Substitutions in a minibinder against a Streptomyces nucleotidyl transferase domain protein

The target was a polymerase nucleotidyl transferase domain-containing protein from Streptomyces, possibly represented here by a single domain.

Target sequence: MSDLMSVSFGPMPLLTDALAGLEGVHRAYICGSWAARYNGEPGPPPADVDVLAVGDPDADALFDLAEEASRRLRRVVNVHRVSAEGWEARTDDPFLTSVRERPLVQLNLDLEAQ

Starting binder, 81 residues: SLRARVEAAARELERVIERAEALPSEEEQRRRLRAAYAEVFSRESPEVIFELQKELMKIGQRYPNVKRLSFRITQELAAAQ

Modelled complex:
């Protein structure tokens, strides 16, 4: 088995399950160096896993999620909340434009959703 | 450089975090942290703020009494970007 498959898929099931169980998260992505490696860009193995949580989840619940995920993955998990309004409506925002131009790996949160 | 600005902002905010941990109530801690975080977040670029949040999570591990509050404030201010 390739090291890519073991590294690339490890965080996705855990984070998908955790985020799908969290109220207020409409969409979620992995970004940063992990997403870059997943999309084939060369570089060192990612030290951190960066997550964009689009929606309005409770900040304390996000904190607990990041702490638990970091423990289970044995890697730092950083979670960044972005409002759904900002993510959907602010396409001319230079910061959000730059985020959208970098590699993103969408997590499928519809495992049990309607 | 991006890293130099992130490290300088993190050092500035760590001093505030340390002082806030000694305050007698969560309300006072929140007011002090929010004021300082808001000032830094208003003057720094989104790229700096994104990386600063990661540094603040690391710093928070050394200040357990305020790490949850620090995270809450960063999420509130970053969403206002």
């Amino acid at each position: 088995m390739s090291d890519l498959m073991s590294v690339s898929f490890g965080p996705m099931p855990l984070l998908t399950d955790a985020l799908a169980g969290l109220e207020g998260v409409h969409r979620a992505y992995i970004c940063g160096s992990w997403a870059a490696r997943y999309n084939g860009e060369p570089g060192p193995p990612p030290a951190d896993v960066d997550v964009l949580a689009v929606g309005d989840p409770d900040a304390d619940a996000l904190f607990d999620l990041a702490e638990e995920a970091s423990r289970r993955l044995r890697r730092v998990v950083n979670v960044h909340r972005v409002s759904a309004e900002g993510w959907e409506a602010r396409t001319d925002d230079p910061f959000l434009t730059s985020v959208r131009e970098r590699p993103l790996v969408q997590l499928n949160l519809d495992l049990e959703a309607q | 450089s991006l890293r130099a600005r992130v490290e300088a902002a993190a050092r500035e905010l760590e001093r505030v975090i340390e002082r806030a941990e000694a305050l007698p109530s969560e309300e006072e801690q929140r007011r002090r942290l929010r004021a300082a975080y808001a000032e830094v977040f208003s003057r720094e670029s989104p790229e700096v703020i994104f990386e600063l949040q990661k540094e603040l999570m690391k710093i928070g591990q050394r200040y357990p009494n305020v790490k949850r509050l620090s995270f809450r404030i960063t999420q509130e201010l970053a969403a206002a970007q």

The site on the target included a helical stretch, where Leu62 and Phe63 lay among the acidic Asp60, Asp64 and Glu67. Strands contributed Asp50 and the run from Asn78 to Arg81, and another helical segment supplied Phe95. The starting binder met this surface with helices 3 and 4, and served as the first lead. All structures and binding changes were computed predictions, and none was checked by measurement.

Design 1. Lys58Arg in helix 3 and Ala78Leu in helix 4 replaced binder residues with no persistent target contact. Together they were predicted to stabilize the complex, and this design became the current lead. Neither new side chain engaged the target steadily, so the gain had no clear structural explanation. Among shifts elsewhere, binder Lys54 gained contact with target His80 and binder Phe71 with target Ala59, while binder Gln53 lost its hold on His80.

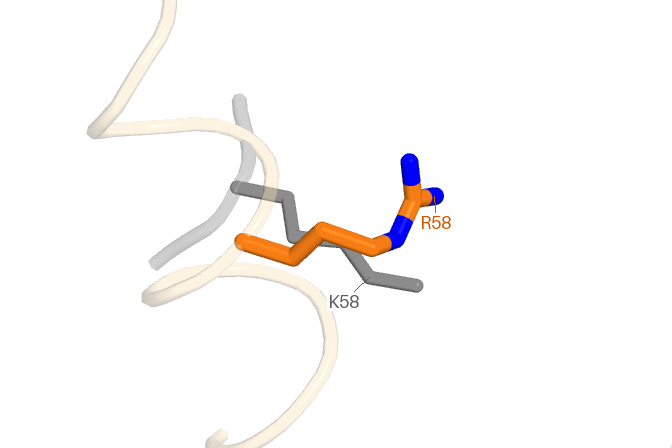
Lys58Arg, with the old side chain gray and the new one orange; target residues, blue in close-ups, were too distant to draw here. Here and below, any dashes link polar atoms that lie close in one sampled model; only those that persist from model to model count as bonds in the text.

Design 2. Glu47Asp shortened a helix 3 residue that rested on target Phe95, and Arg72Phe replaced a helix 4 residue salt-bridged to target Asp60. When introduced into the current lead, the pair greatly impaired predicted binding. Asp47 bonded to target Ser98 and Arg102, while Phe72 lay against target Ala59 and Asp60. Losing the charge pair was a plausible cost, although this design did not separate the substitutions.

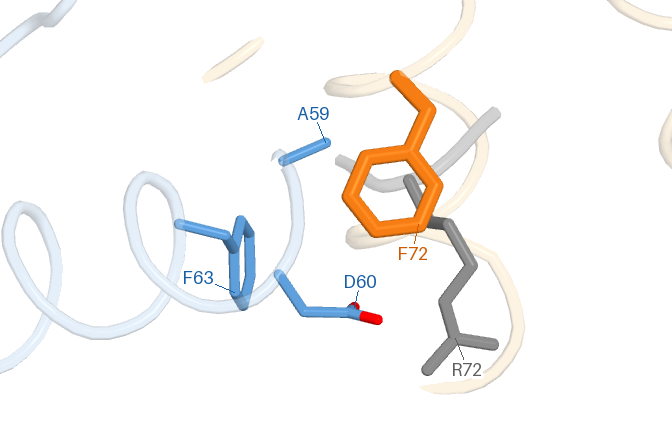
Arg72Phe beside target Ala59, Asp60 and Phe63.

Design 3. Glu47Tyr changed the same neighbor of target Phe95. Arg68Trp replaced a helix 4 arginine that formed salt bridges with target Asp60 and Asp64 and leaned on Phe63. The computed effect on binding was strongly unfavorable. Tyr47 kept the Phe95 contact and hydrogen-bonded to the backbone of target Pro94, but Trp68 retained only Phe63. Leaving the aspartates without the arginine's charge may have outweighed the new bond.

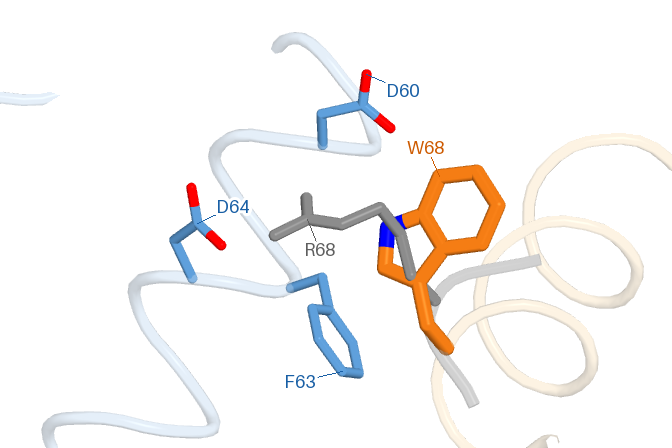
Arg68Trp with target Asp60, Phe63 and Asp64.

Design 4. Gln53Leu altered a helix 3 residue that grazed target Val79 and His80. Phe71Arg replaced a helix 4 ring nestled among target Ala59, Leu62, Phe63 and Val79. In this binder, the pair sharply reduced modelled binding. No reliable bound arrangement emerged, so new contacts could not be read. Placing a charge among nonpolar side chains seemed the likelier problem.

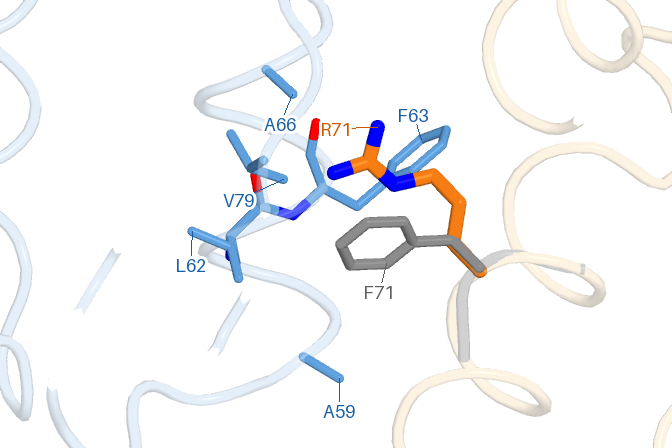
Phe71Arg overlaid on the earlier pose, among target Ala59, Leu62, Phe63, Ala66 and Val79.

Design 5. Phe71Arg was made alone, removing the ring from that same nonpolar patch. Predicted affinity fell steeply relative to the current lead, and the binder could not be placed with confidence. This substitution therefore sufficed for a large loss, probably because arginine is costly to bury where nothing balances its charge.

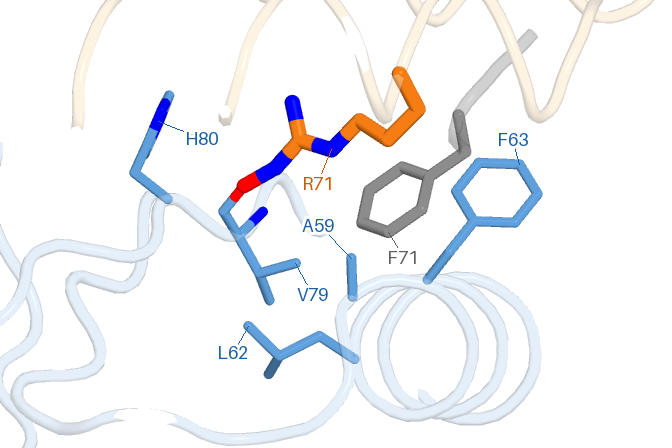
Phe71Arg with target Ala59, Leu62, Phe63, Val79 and His80.

Design 6. Lys54Ala trimmed a helix 3 residue that paired with target Asp50 and touched Asn78 and His80. Arg68Lys changed the partner of target Asp60, Phe63 and Asp64. In the model, the variant looked like neither a better nor a worse binder than the current lead, and it was not kept. Ala54 touched only Asn78. Lys68 kept the Asp64 salt bridge and lay against Asp60 and Phe63, and binder Met57 also reached Phe63. Preserving the positive charge at position 68 may have been enough in this combination.

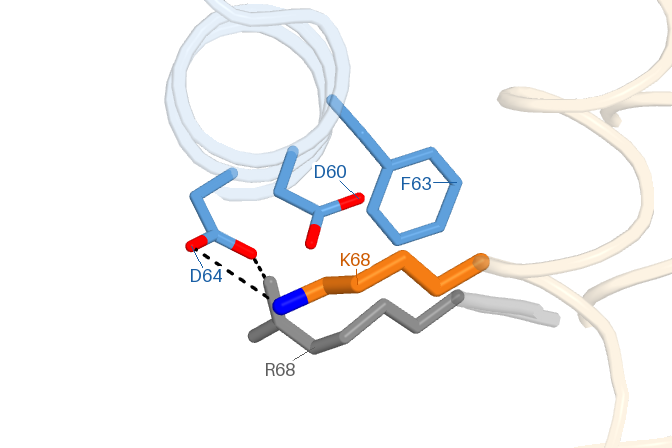
Arg68Lys beside target Asp60, Phe63 and Asp64.

Design 7. Arg72Phe, now alone, replaced the arginine paired with target Asp60. It was predicted to destabilize the complex severely. The ring again met target Ala59 and Asp60, while binder Phe50 and Lys54 slipped off target His80. The loss in design 2 thus did not require Glu47Asp, and nonpolar contact appeared a poor exchange for this salt bridge.

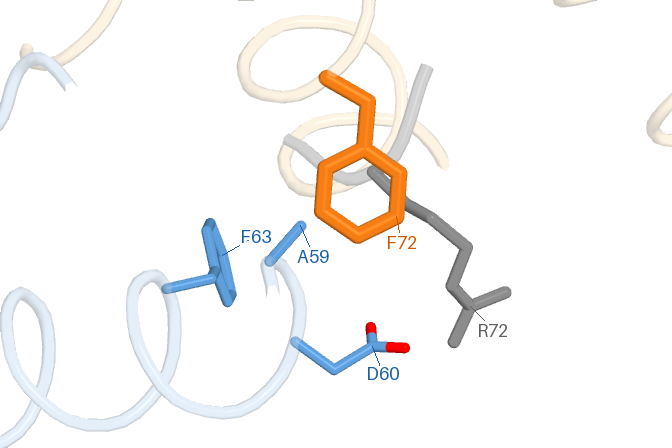
Arg72Phe with target Ala59, Asp60 and Phe63.

Design 8. Arg68Met put a long, neutral side chain where arginine had engaged target Asp60, Phe63 and Asp64. When introduced, it badly impaired computed binding and left the bound position uncertain. Methionine resembles the flexible stem of arginine or lysine, so the result suggested that the charged tip mattered.

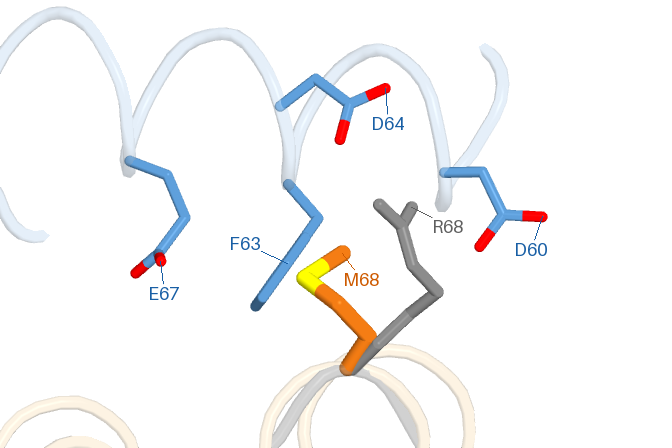
Arg68Met overlaid on the earlier pose, near target Asp60, Phe63, Asp64 and Glu67.

Design 9. Gln61Asn shortened a helix 3 amide that hydrogen-bonded to target Glu67. Its predicted effect on binding was favorable, and it joined Lys58Arg and Ala78Leu in the current lead. Asn61 made no lasting target contact. The hydrogen bond was apparently dispensable, but the contacts did not reveal why the shorter residue helped.

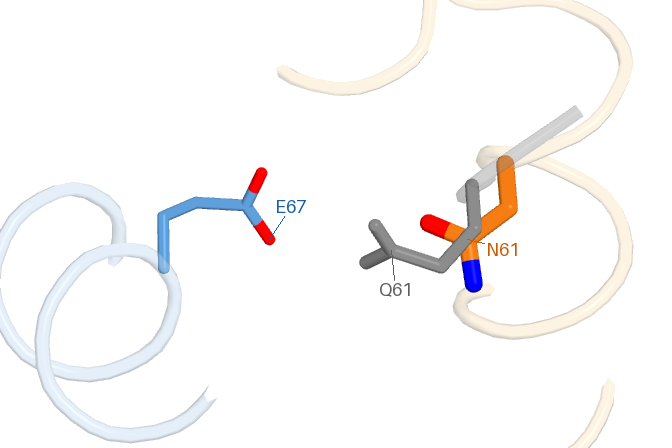
Gln61Asn and target Glu67.

Design 10. Phe50Tyr added a hydroxyl to a helix 3 ring lying against target His80 and Phe95. In this binder, it did not appreciably alter predicted binding and was not carried forward. Tyr50 touched the same residues, suggesting that the ring did the work and the hydroxyl added little.

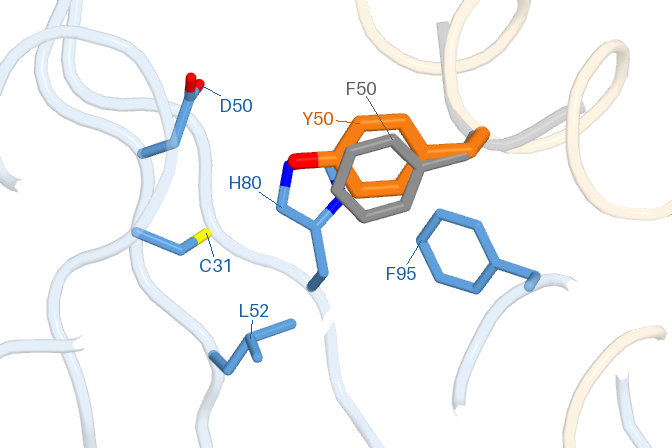
Phe50Tyr among target Cys31, Asp50, Leu52, His80 and Phe95.

Design 11. Lys67His replaced a helix 4 lysine that lay on target Phe63 and paired with Glu67. Arg68Asn replaced its neighbor, the partner of target Asp60, Phe63 and Asp64. Expected affinity dropped far below that of the current lead, with no dependable pose. Stripping positive charge from opposite an acidic helix was the probable cause, though each substitution's share was unknown.

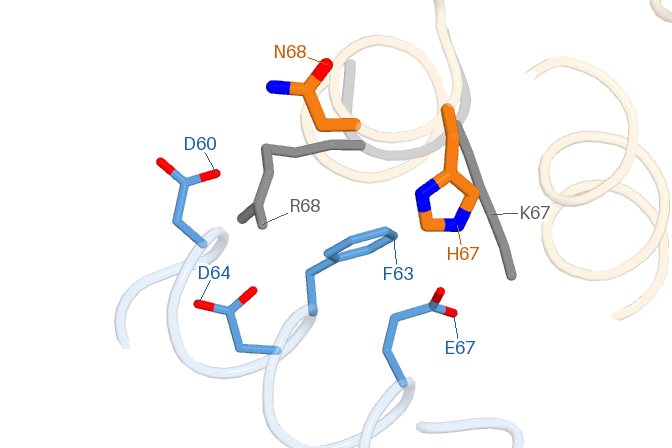
Arg68Asn and Lys67His overlaid on the earlier pose, with target Asp60, Phe63, Asp64 and Glu67.

Design 12. Lys67Arg exchanged one basic residue for another against target Phe63 and Glu67. The modelled variant looked like a much worse binder than the current lead. Arg67 still touched Phe63 and formed the Glu67 salt bridge, so the contacts did not account for so large a loss. Its broader tip may have fitted less well.

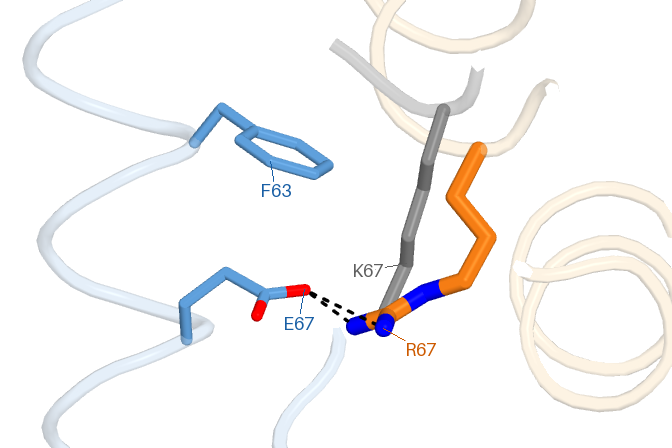
Lys67Arg beside target Phe63 and Glu67.

Design 13. Arg58Tyr changed a residue with no regular target partner, and Phe71Tyr added a hydroxyl to the ring against target Ala59, Leu62 and Phe63. The predicted outcome was a much less stable complex. Tyr58 reached target Val76, and Tyr71 kept its packing while hydrogen-bonding to the backbone of target Val79. Burying the hydroxyl might have cost more than that bond returned, but Arg58Tyr could also have been responsible.

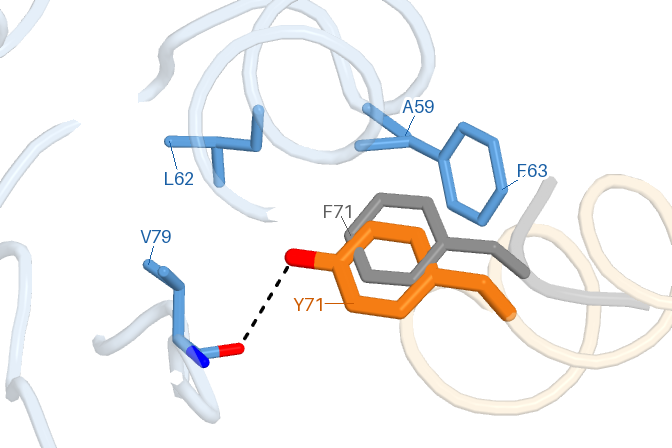
Phe71Tyr among target Ala59, Leu62, Phe63 and Val79.

Design 14. Lys54Leu replaced the lysine contacting target Asp50, Asn78 and His80, and Arg68Val the arginine contacting target Asp60, Phe63 and Asp64. Introduced together, they severely impaired predicted binding, and the model settled on no trustworthy complex. Neither aliphatic residue could pair with an aspartate, and the result matched the other neutral replacements at position 68.

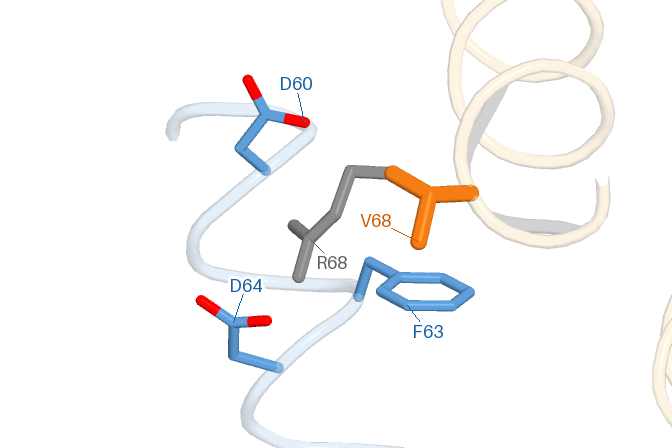
Arg68Val overlaid on the earlier pose, beside target Asp60, Phe63 and Asp64.

Design 15. Arg68Tyr placed a polar aromatic residue where arginine had met target Asp60, Phe63 and Asp64. The computed effect on binding was highly unfavorable, and the binder's placement was unresolved. Tyrosine can both stack and donate a hydrogen bond, but those abilities apparently could not stand in for a positive charge.

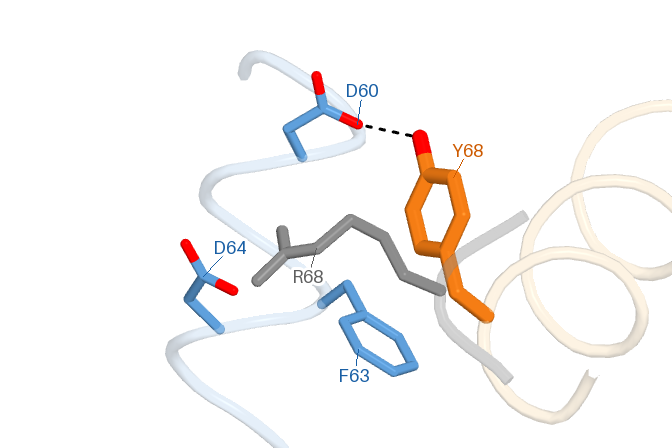
Arg68Tyr with target Asp60, Phe63 and Asp64.

Design 16. Phe50Tyr, at the ring touching target His80 and Phe95, was combined with Lys54Leu, at the lysine touching target Asp50, Asn78 and His80. The pair greatly reduced modelled binding. Both positions lost His80: Tyr50 lay against target Phe95, Val99 and Arg102, and Leu54 against Asp50. Since Phe50Tyr alone had been neutral, the leucine or the combination was implicated. Alanine had given up the same salt bridge in design 6 without a net penalty, so nonpolar bulk beside Asp50 seemed a better explanation than lost charge alone.

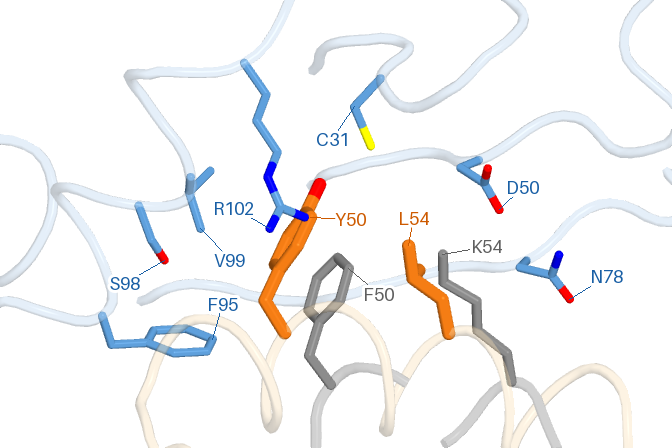
Phe50Tyr and Lys54Leu with target residues including Asp50, Asn78, Phe95, Val99 and Arg102.

Design 17. Glu21Asp shortened a helix 1 residue with no sustained target contact, and Gln53Glu put a charge on the residue that brushed target Val79 and His80. Predicted affinity rose relative to the current lead, and both substitutions were carried forward. Asp21 still had no steady partner, whereas Glu53 settled against His80. That closer contact with a polar ring may have helped, but neither substitution was tested alone.

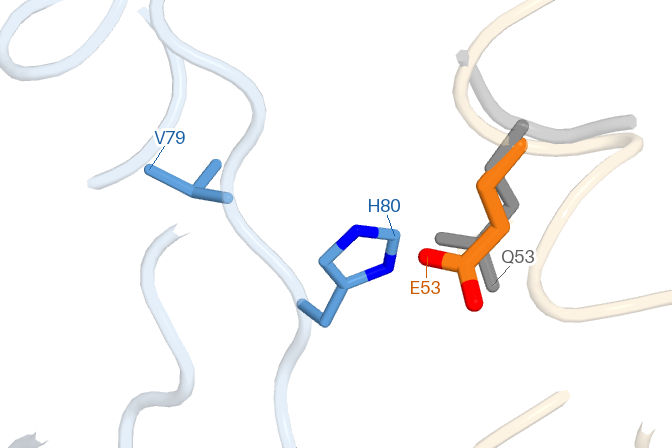
Gln53Glu beside target Val79 and His80.

Design 18. Leu78Tyr enlarged a helix 4 residue in glancing contact with target Arg81. By prediction, the variant looked like a worse binder than the current lead, and it was set aside. Tyr78 only skimmed target Arg81 and Phe95, while binder Arg58 gained a salt bridge with target Asp48. These contacts left the decline unexplained.

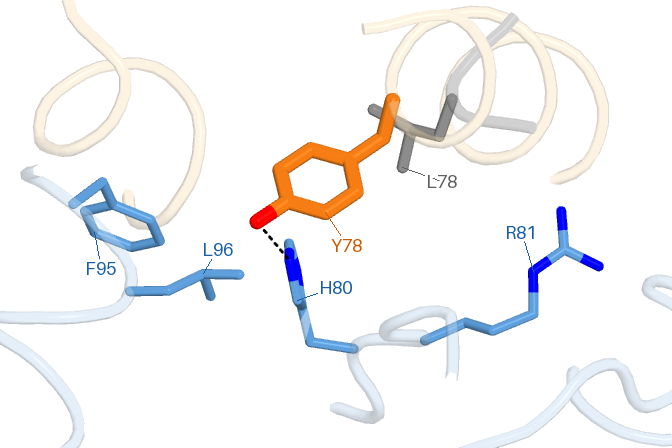
Leu78Tyr near target His80, Arg81, Phe95 and Leu96.

The best overall was design 17, carrying Glu21Asp, Gln53Glu, Lys58Arg, Gln61Asn and Ala78Leu. It was predicted to bind far better than the starting binder, with a confidently modelled interface.

Final sequence: SLRARVEAAARELERVIERADALPSEEEQRRRLRAAYAEVFSRESPEVIFELEKELMRIGNRYPNVKRLSFRITQELLAAQ

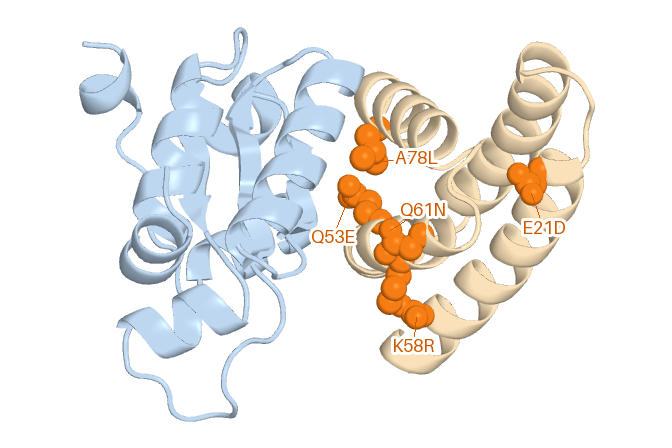
The whole final complex, with the target pale blue, the binder pale orange and side chains that differ from the start as orange spheres.

Against this target, the predictions favored a helix 4 that combined nonpolar packing with positive charge. Binder Phe71 sat among target Ala59, Leu62, Phe63 and Val79. Around it, binder Lys67 paired with target Glu67, binder Arg68 with target Asp60 and Asp64, and binder Arg72 with target Asp60. Lysine was the only replacement tolerated at position 68, and it was tested only alongside Lys54Ala.

On helix 3, the predictions favored keeping an aromatic ring at position 50 against target His80 and Phe95, with Lys54 reaching target Asp50, although that salt bridge appeared dispensable. Binder Pro46 and Glu47 also covered target Phe95, and binder Met57 touched target Phe63. The gains came from designs that left these contacts in place and changed peripheral positions, with only Gln61Asn shown to help by itself.

The predictions disfavored neutral residues at binder position 68, phenylalanine at 72, arginine at 67 or 71, and tyrosine at 78. Leucine at 54 and tyrosine at 71 were also suspect, though seen only in paired substitutions. Neither a conserved charge nor an added contact guaranteed that predicted binding would hold.